Researcher: The target is a DUF1320 domain-containing protein: MFASAAQVINKIGINLLLQFVSGKFGDVADYDNQPQAIDIQTALQNTPQTQLQQQISDWYHESDKTVTALITGYVARFSLTQADITASVLPGIYIDLMQYELCINTADEDISDKRNFAIRQLDKVSKGVIQIKTNTHTQSTTAMRTRKVMSSFDLGRF

The starting minibinder is: SYAARYPGVPDDPALQERFLEEVQRRLAAPEGQDYFEVEAEVARENGYTPEQLRYAVYARIDLL

In silico complex, binder last:
């Protein structure tokens, strides 16, 4: 996958996530039952224990499915392994897209601009402007631009 | 420019190019470093946050 839940929390920030979770799932009439940071941490990284945590978990997983499908649409032709993905710019792009998806209730121009910037990078990846390592012979020319740091052993011997 | 939109992102094209090259060099290394480790390491070594480093690399890629 592109990034773990721990990486999503670390890169987006627990305070920003809590702001949107509280707006989405908070009940102003029940202030003793408002979302806390532990609810986000449990819902995303562990097994949900409450209805609130389950709602947060479902929301996170639907966002992940949406972003994963979007990225996959751009890069499916490369037949990337998990190692290829982890050693590419795709995890960074995923974080920016997840921030937008998790915060879709916002008119925040900064978050929208980050999404648009990430989409442009993803488009450049799909067009072969930025190399992602592949393990198939038929894609070696698509990957050539950044190959000077890859040994000829990795691709030139296939 | 992206530097005006996102404070602290280096706006020097030569520096952005060095960052893209360094990130890709480390990602291609046999040790198999993951992207977030590379991002954090390059950022720290050069006095930037990981996010500033990422957008400097994006800015270089955007020109390609």
């Amino acid at each position: 996958m592109f990034a773990s839940a721990a990486q999503v929390i670390n890169k987006i920030g627990i305070n920003l996530l809590l702001q949107f979770v509280s707006g989405k799932f908070g009940d102003v009439a029940d202030y003793d039952n408002q979302p806390q940071a532990i609810d986000i941490q449990t819902a995303l990284q562990n097994t949900p224990q409450t209805q609130l945590q389950q709602q947060i978990s479902d929301w996170y997983h639907e966002s992940d499915k949406t972003v994963t499908a979007l990225i996959t649409g751009y890069v499916a032709r490369f037949s990337l392994t998990q190692a290829d993905i982890t050693a590419s710019v795709l995890p960074g792009i995923y974080i920016d897209l997840m921030q937008y998806e998790l915060c879709i209730n916002t008119a925040d121009e900064d978050i929208s601009d980050k999404r648009n910037f990430a989409i442009r990078q993803l488009d450049k990846v799909s067009k072969g402007v930025i190399q992602i390592k592949t393990n198939t012979h038929t894609q070696s020319t698509t990957a050539m631009r950044t190959r000077k740091v890859m040994s000829s052993f990795d691709l030139g011997r296939f | 420019s992206y530097a005006a939109r996102y404070p602290g992102v280096p706006d020097d094209p030569a520096l952005q190019e060095r960052f893209l090259e360094e990130v890709q060099r480390r990602l291609a290394a046999p040790e198999g470093q993951d992207y977030f480790e590379v991002e954090a390491e390059v950022a720290r070594e050069n006095g930037y946050t990981p996010e500033q480093l990422r957008y400097a690399v994006y800015a270089r890629i955007d020109l390609l």

Every structure here is computed rather than measured, so each effect on binding is a prediction.

The first round gives the binder phenylalanine in place of both Tyr6 and Tyr58. Tyr6 rests on target Lys114, while Tyr58 meets target Phe117 and Gln121 and hydrogen-bonds to Asp96 and the Gly92 and Ile93 backbone. Any binding benefit?

Modeller: None. The pair is a predicted liability, so the starting design remains the incumbent. Phe6 and Phe58 keep similar packing, but Phe58 has no hydroxyl for those hydrogen bonds, and binder Ile61 leaves target Lys124. Either swap could be responsible.

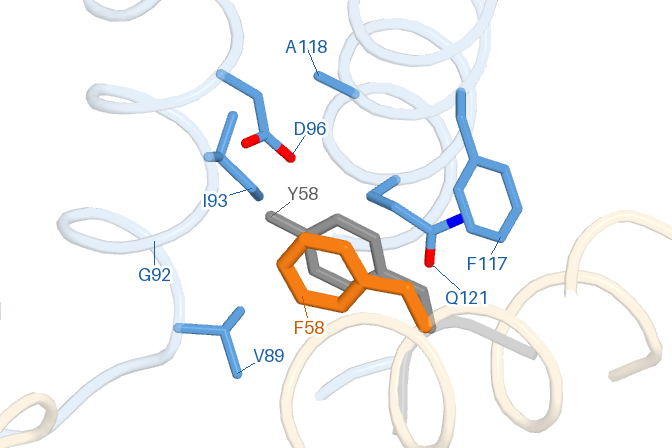
Phenylalanine in place of Tyr58, with the old side chain gray, the new one orange, and target residues including Ile93, Asp96 and Phe117 blue. In every panel, a dashed line is a polar contact in that particular model; the discussion ignores those that don't recur across predictions.

Researcher: Binder Tyr55 hydrogen-bonds to target Asp96 and lies against Lys114 and Phe117, sharing a patch with binder Tyr58. Does glutamate in place of Tyr55, with proline in place of Tyr58, impair binding?

Modeller: Yes, predicted binding is badly impaired, and no reliable pose emerges. Glutamate may repel target Asp96, and proline probably disrupts the binder's third helix.

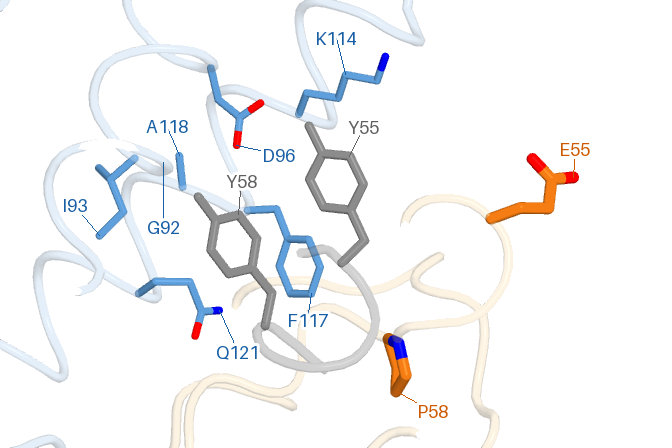
Glutamate and proline in place of Tyr55 and Tyr58, overlaid on the earlier pose near target Asp96 and Phe117.

Researcher: Binder Ala28 grazes target Lys133, and binder Asp34 sits against target Thr86. How would you classify arginine in place of Ala28 with serine in place of Asp34?

Modeller: Strongly detrimental to predicted affinity, with no dependable placement. Asp34 might shape the loop leading into the binder's second helix, but the swaps aren't separated.

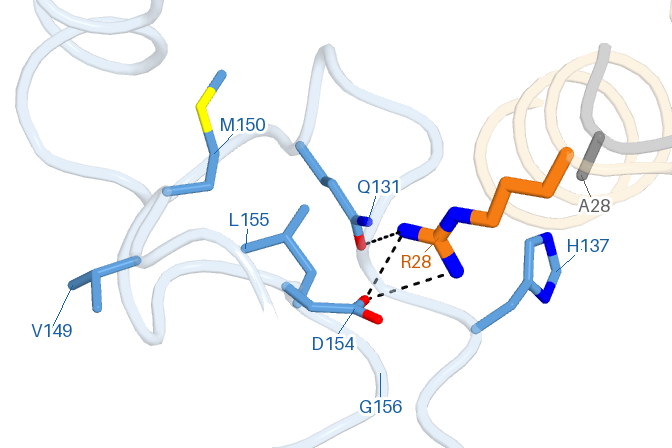
Arginine in place of Ala28, with target Gln131, His137 and Met150.

Researcher: Binder Gln33, in that loop, skims target Ala87. Any benefit from arginine in place of Gln33, plus phenylalanine in place of Tyr58, the partner of target Asp96?

Modeller: Yes, a large predicted benefit, and this becomes the incumbent. Arg33 only brushes target Thr86 and Ala87, Phe58 lies against target Gly92, Ile93, Phe117 and Gln121, and binder Asp62 gains hydrogen bonding to target Gln121. The tyrosine hydroxyl seems dispensable here. Phe58 also appears in the first round's loss, so the accompanying swap matters, though Arg33's light contacts don't explain how.

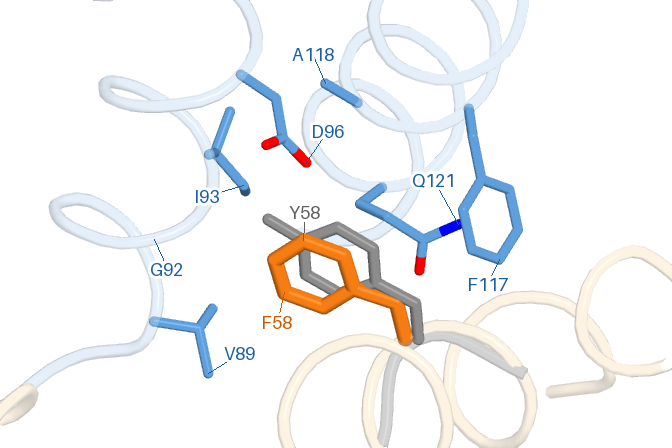
Phenylalanine in place of Tyr58, with target Gly92, Ile93, Phe117 and Gln121.

Researcher: Binder Arg5 forms a salt bridge with target Asp113. Does phenylalanine in place of Arg5 impair binding, together with alanine in place of Asp34, beside target Thr86?

Modeller: Yes, severely in the prediction, which leaves the pose unresolved. Phenylalanine cannot form that bridge, and losing Asp34 may add to the cost.

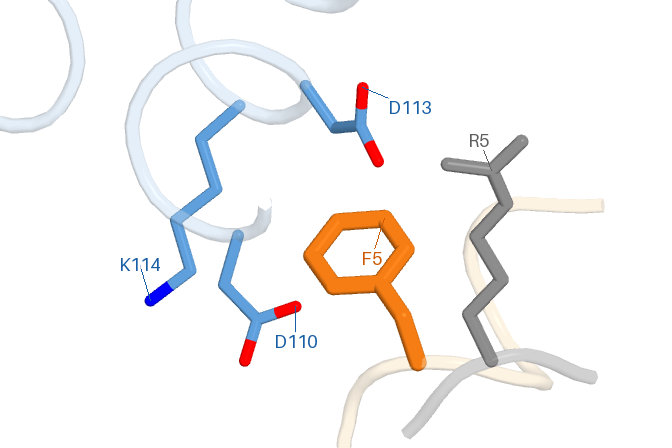
Phenylalanine in place of Arg5, with target Asp110, Asp113 and Lys114.

Researcher: Binder Arg54, in the third helix, pairs with target Asp96 and touches Gly92, close to the like charge of Lys11. Classify leucine in place of Arg54 with tryptophan in place of Asp34, next to target Thr86.

Modeller: Highly detrimental as modelled, with no trustworthy pose. Losing the salt bridge may outweigh any relief from repulsion, or tryptophan may crowd the loop.

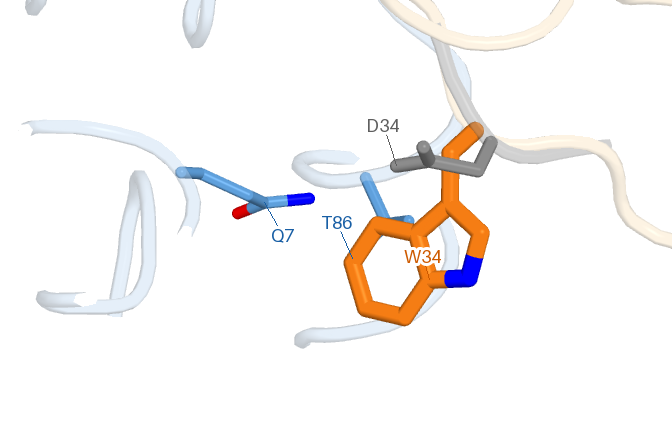
Tryptophan in place of Asp34, overlaid on the earlier pose near target Gln7 and Thr86.

Researcher: Binder Gln24 lightly touches target Ile130 and Gln131, and binder Pro50 just reaches target Lys11. Any benefit from aspartate in place of Gln24 and alanine in place of Pro50?

Modeller: None. They are a major predicted liability. The pose shifts, Asp24 finds no lasting contact, and binder Leu20 leaves target Ile130, while Ala50 still grazes target Lys11. Even peripheral residues may help position the helices.

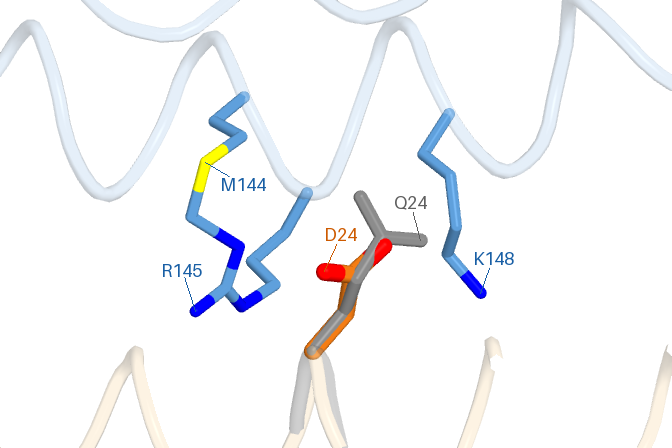
Aspartate in place of Gln24, with the old binder overlaid on the new pose near target Met144, Arg145 and Lys148.

Researcher: Binder Tyr2 leans on target Phe117, and binder Leu20 on target Ile130. Do isoleucine in place of Tyr2 and tyrosine in place of Leu20 impair binding?

Modeller: Yes, expected binding falls sharply. Ile2 keeps its partner, but Tyr20 hardly meets target Ile130. Binder Ile61 also loses target Lys124, and binder Asp62 its hydrogen bonds to target Gln121. The bulkier tyrosine may fit that edge poorly.

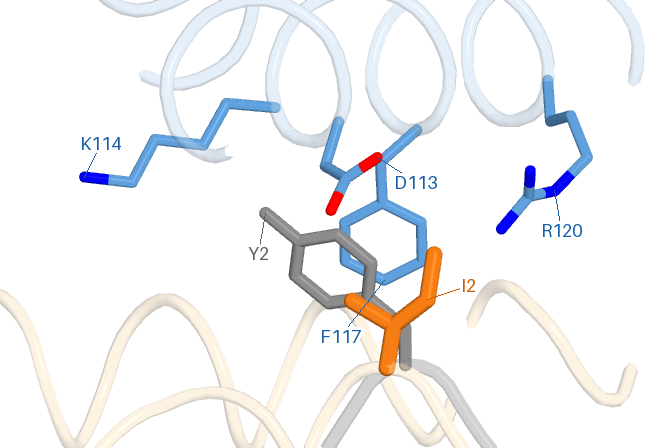
Isoleucine in place of Tyr2, with target Asp113, Lys114 and Phe117.

Researcher: Binder Tyr2 and Phe58 both contact target Phe117. How do proline in place of Tyr2 and valine in place of Phe58 rate?

Modeller: Very detrimental to computed affinity, with no convincing pose. Valine is smaller and less suited to a helix, so it probably cannot cover the same surface, though proline may contribute.

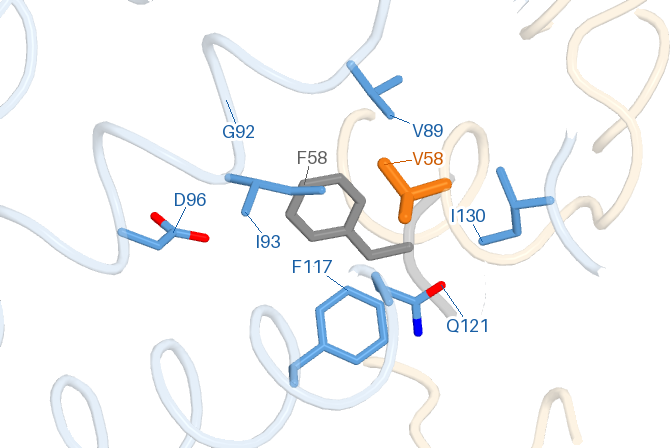
Valine in place of Phe58, with target Gly92, Ile93 and Phe117.

Researcher: Any benefit from leucine in place of Arg5, which pairs with target Asp113, and lysine in place of Arg33, which brushes target Thr86 and Ala87?

Modeller: None, and the predicted cost is large. Leu5 touches target Asp113 without a salt bridge, and Lys33 skims only target Ala87. Binder Phe58 and Ile61 gain backbone hydrogen bonds, but binder Asp62 loses its bonds to target Gln121. The missing charge pair is a plausible cause.

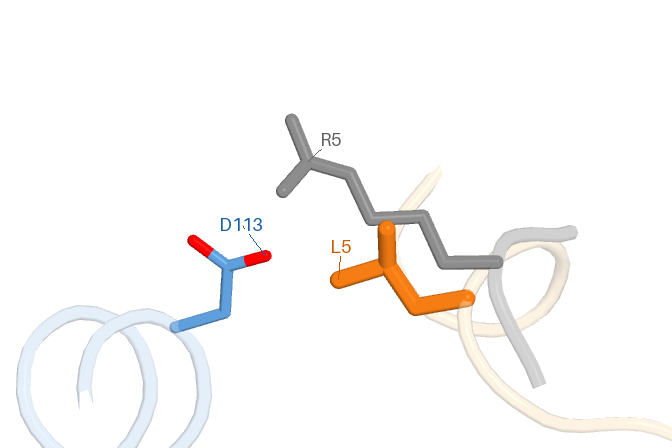
Leucine in place of Arg5, with target Asp113.

Researcher: Binder Asp62 bridges to target Arg120 and hydrogen-bonds to Gln121 and Lys124. Does tyrosine in place of Asp62 impair binding, alongside leucine in place of Tyr2, on target Phe117?

Modeller: Yes, modelled binding is greatly impaired, and the placement is uncertain. A large neutral ring probably cannot replace a compact acid beside those basic residues, though Leu2 may share the blame.

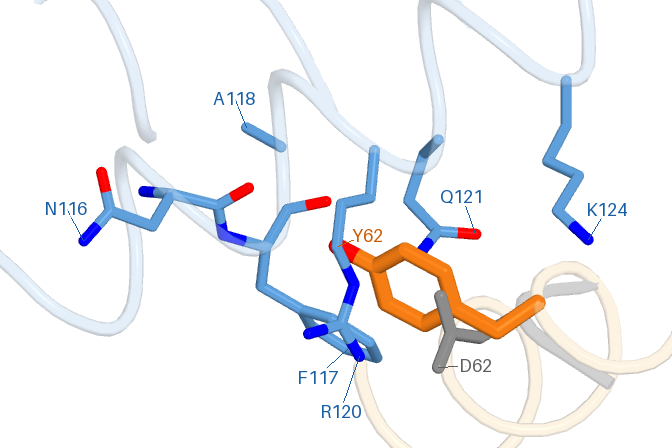
Tyrosine in place of Asp62, overlaid on the earlier pose near target Arg120, Gln121 and Lys124.

Researcher: Binder Phe58 covers target Ile93 and Phe117, and binder Ala59 just reaches the latter. Classify serine in place of Phe58 with valine in place of Ala59.

Modeller: Strongly detrimental in the prediction, without a settled pose. Serine likely gives up the ring's hydrophobic packing, and both swaps may weaken the helix.

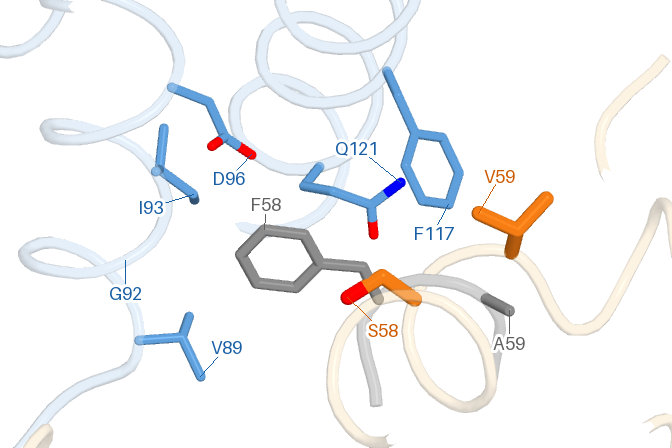
Serine and valine in place of Phe58 and Ala59, overlaid on the earlier pose near target Ile93 and Phe117.

Researcher: Any benefit from arginine in place of Pro50, which grazes target Lys11, and tyrosine in place of Phe58, on target Ile93 and Phe117?

Modeller: None. It's a serious predicted liability, with no reliable pose. The starting design accommodates Tyr58, so suspicion leans toward Arg50, whose charge could repel target Lys11.

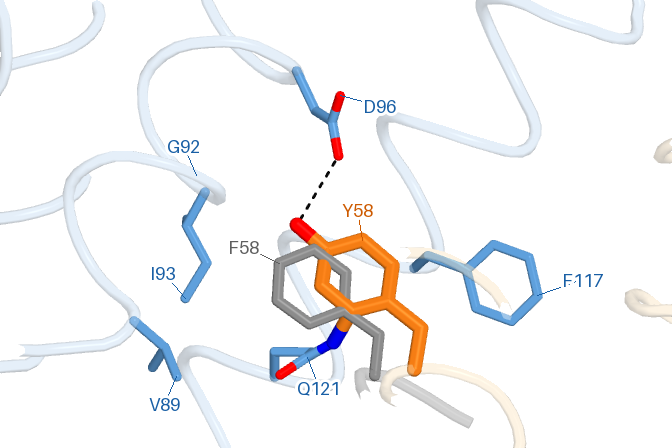
Tyrosine in place of Phe58, with target Ile93, Asp96 and Phe117.

Researcher: Neither Ala28 nor Leu63 of the incumbent touches the target consistently. Do arginine in place of Ala28 and lysine in place of Leu63 impair binding?

Modeller: No, they greatly improve predicted binding, and both join the incumbent. Arg28 brushes target Gln131, while Lys63 has no stable partner. Binder Tyr2 gains a hydrogen bond to target Asp110, and binder Ala3 meets target Phe117, although binder Tyr6, Leu20 and Glu51 lose contacts. Charged side chains may suit these apparently exposed helical sites, but their own contacts don't explain the gain. Arg28's presence here suggests that Ser34 is the likelier problem in the third round.

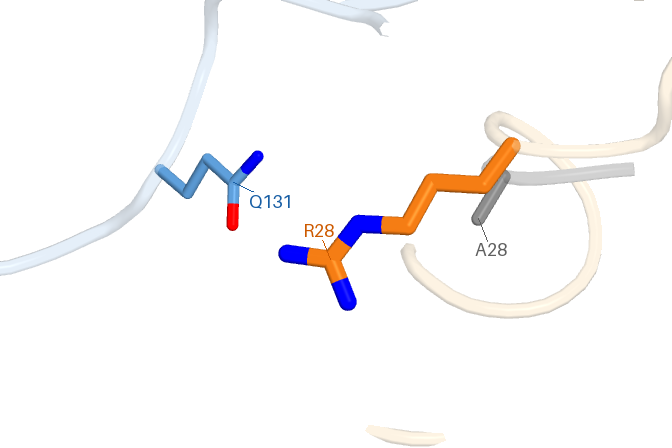
Arginine in place of Ala28, with target Gln131.

Researcher: Classify leucine in place of Ala3, now on target Phe117, with leucine in place of Glu39, which forms a salt bridge from the second helix to target Lys11.

Modeller: Markedly detrimental to predicted affinity. Leu3 keeps its partner, but Leu39 makes no lasting contact, and binder Tyr2 loses target Asp110. Removing the acid may leave target Lys11 uncompensated near binder Arg54.

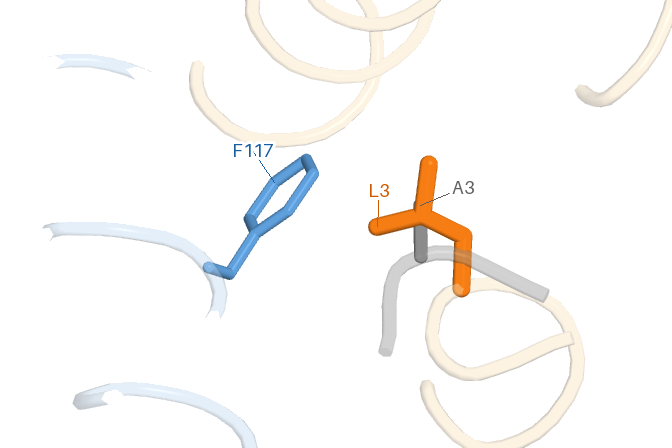
Leucine in place of Ala3, with target Phe117.

Researcher: Binder Asp34 now hydrogen-bonds to target Gln7 besides touching Thr86, and binder Leu64 rests on target Val129. Any benefit from phenylalanine in place of Asp34 and arginine in place of Leu64?

Modeller: None. The computed penalty is heavy and the pose unclear. The pair probably sacrifices both a polar bond and a hydrophobic contact.

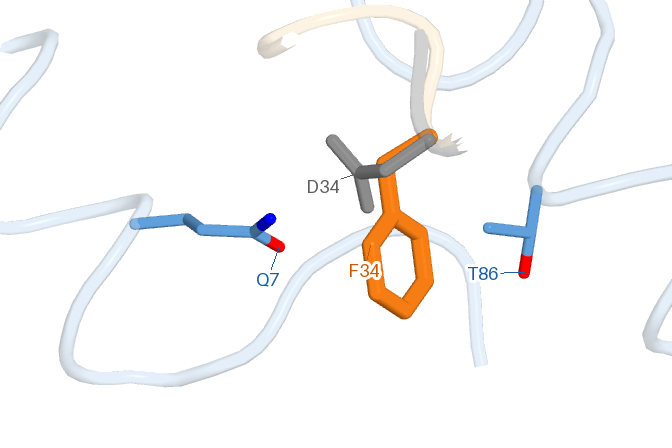
Phenylalanine in place of Asp34, overlaid on the earlier pose near target Gln7 and Thr86.

Researcher: Does methionine in place of Phe58, on target Ile93 and Phe117, impair binding when joined by glutamine in place of Leu64, on target Val129?

Modeller: Yes, predicted binding drops steeply, with no dependable pose. Flexible methionine may be a poor substitute for a flat ring, and polar glutamine a poor partner for valine.

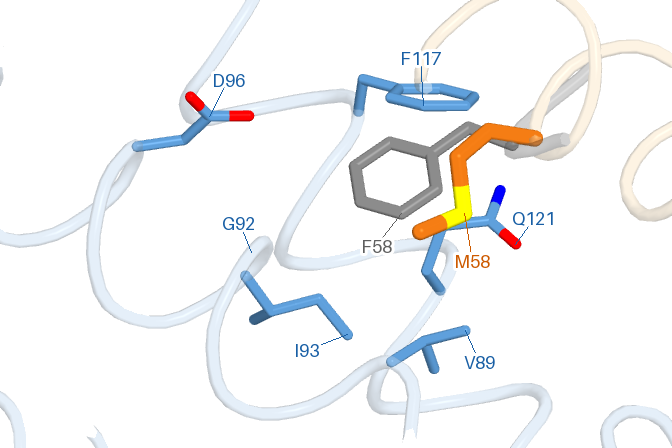
Methionine in place of Phe58, with target Ile93, Phe117 and Gln121.

Researcher: Binder Phe36 nestles among target Gln7, Lys11, Pro91, Gly92 and Ile95. Classify methionine in place of Phe36 with lysine in place of Arg33, which skims target Thr86 and Ala87.

Modeller: Strongly detrimental as computed. Met36 keeps those neighbours except target Gly92, Lys33 grazes only target Thr86, and binder Gln24 loses a hydrogen bond to the backbone of target Gln131. The ring may fit better, but Lys33 also appears in an earlier loss.

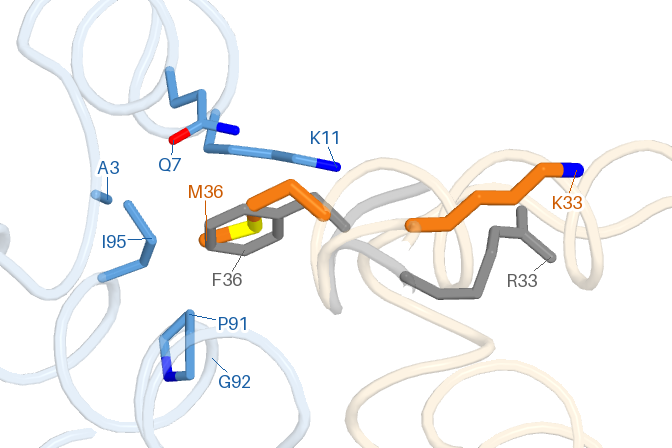
Methionine and lysine in place of Phe36 and Arg33, with target Gln7, Lys11, Pro91 and Ile95.

Researcher: Which design comes out best overall?

Modeller: The incumbent carrying Arg28, Arg33, Phe58 and Lys63, predicted to bind far better than the start: SYAARYPGVPDDPALQERFLEEVQRRLRAPEGRDYFEVEAEVARENGYTPEQLRYAVFARIDKL

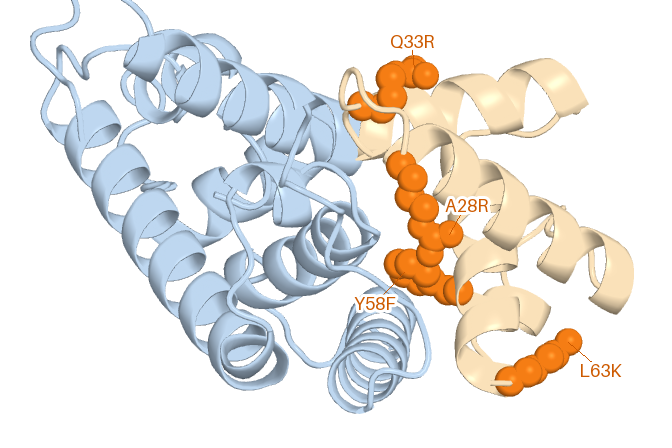
The final complex, with the target pale blue, the binder pale orange, and side chains that differ from the start as orange spheres.

Researcher: What does this target want from a binder?

Modeller: The predictions favor an aromatic centre, with binder Tyr35 and Phe36 around target Pro91, and binder Tyr2, Tyr55 and Phe58 around target Phe117. Aliphatic binder Ile61 and Leu64 cover target Ile130 and Val129. Complementary charges surround these: binder Arg5, Glu39, Arg54 and Asp62 pair with target Asp113, Lys11, Asp96 and Arg120, respectively. The favored binder also keeps Asp34 and has Arg28, Arg33 and Lys63 at its margins.

Because the swaps come in pairs, advice on any single position is an inference. The predictions argue against removing those salt bridges, replacing Asp34, or giving the binder a non-aromatic residue at 58, lysine at 33 or arginine at 50.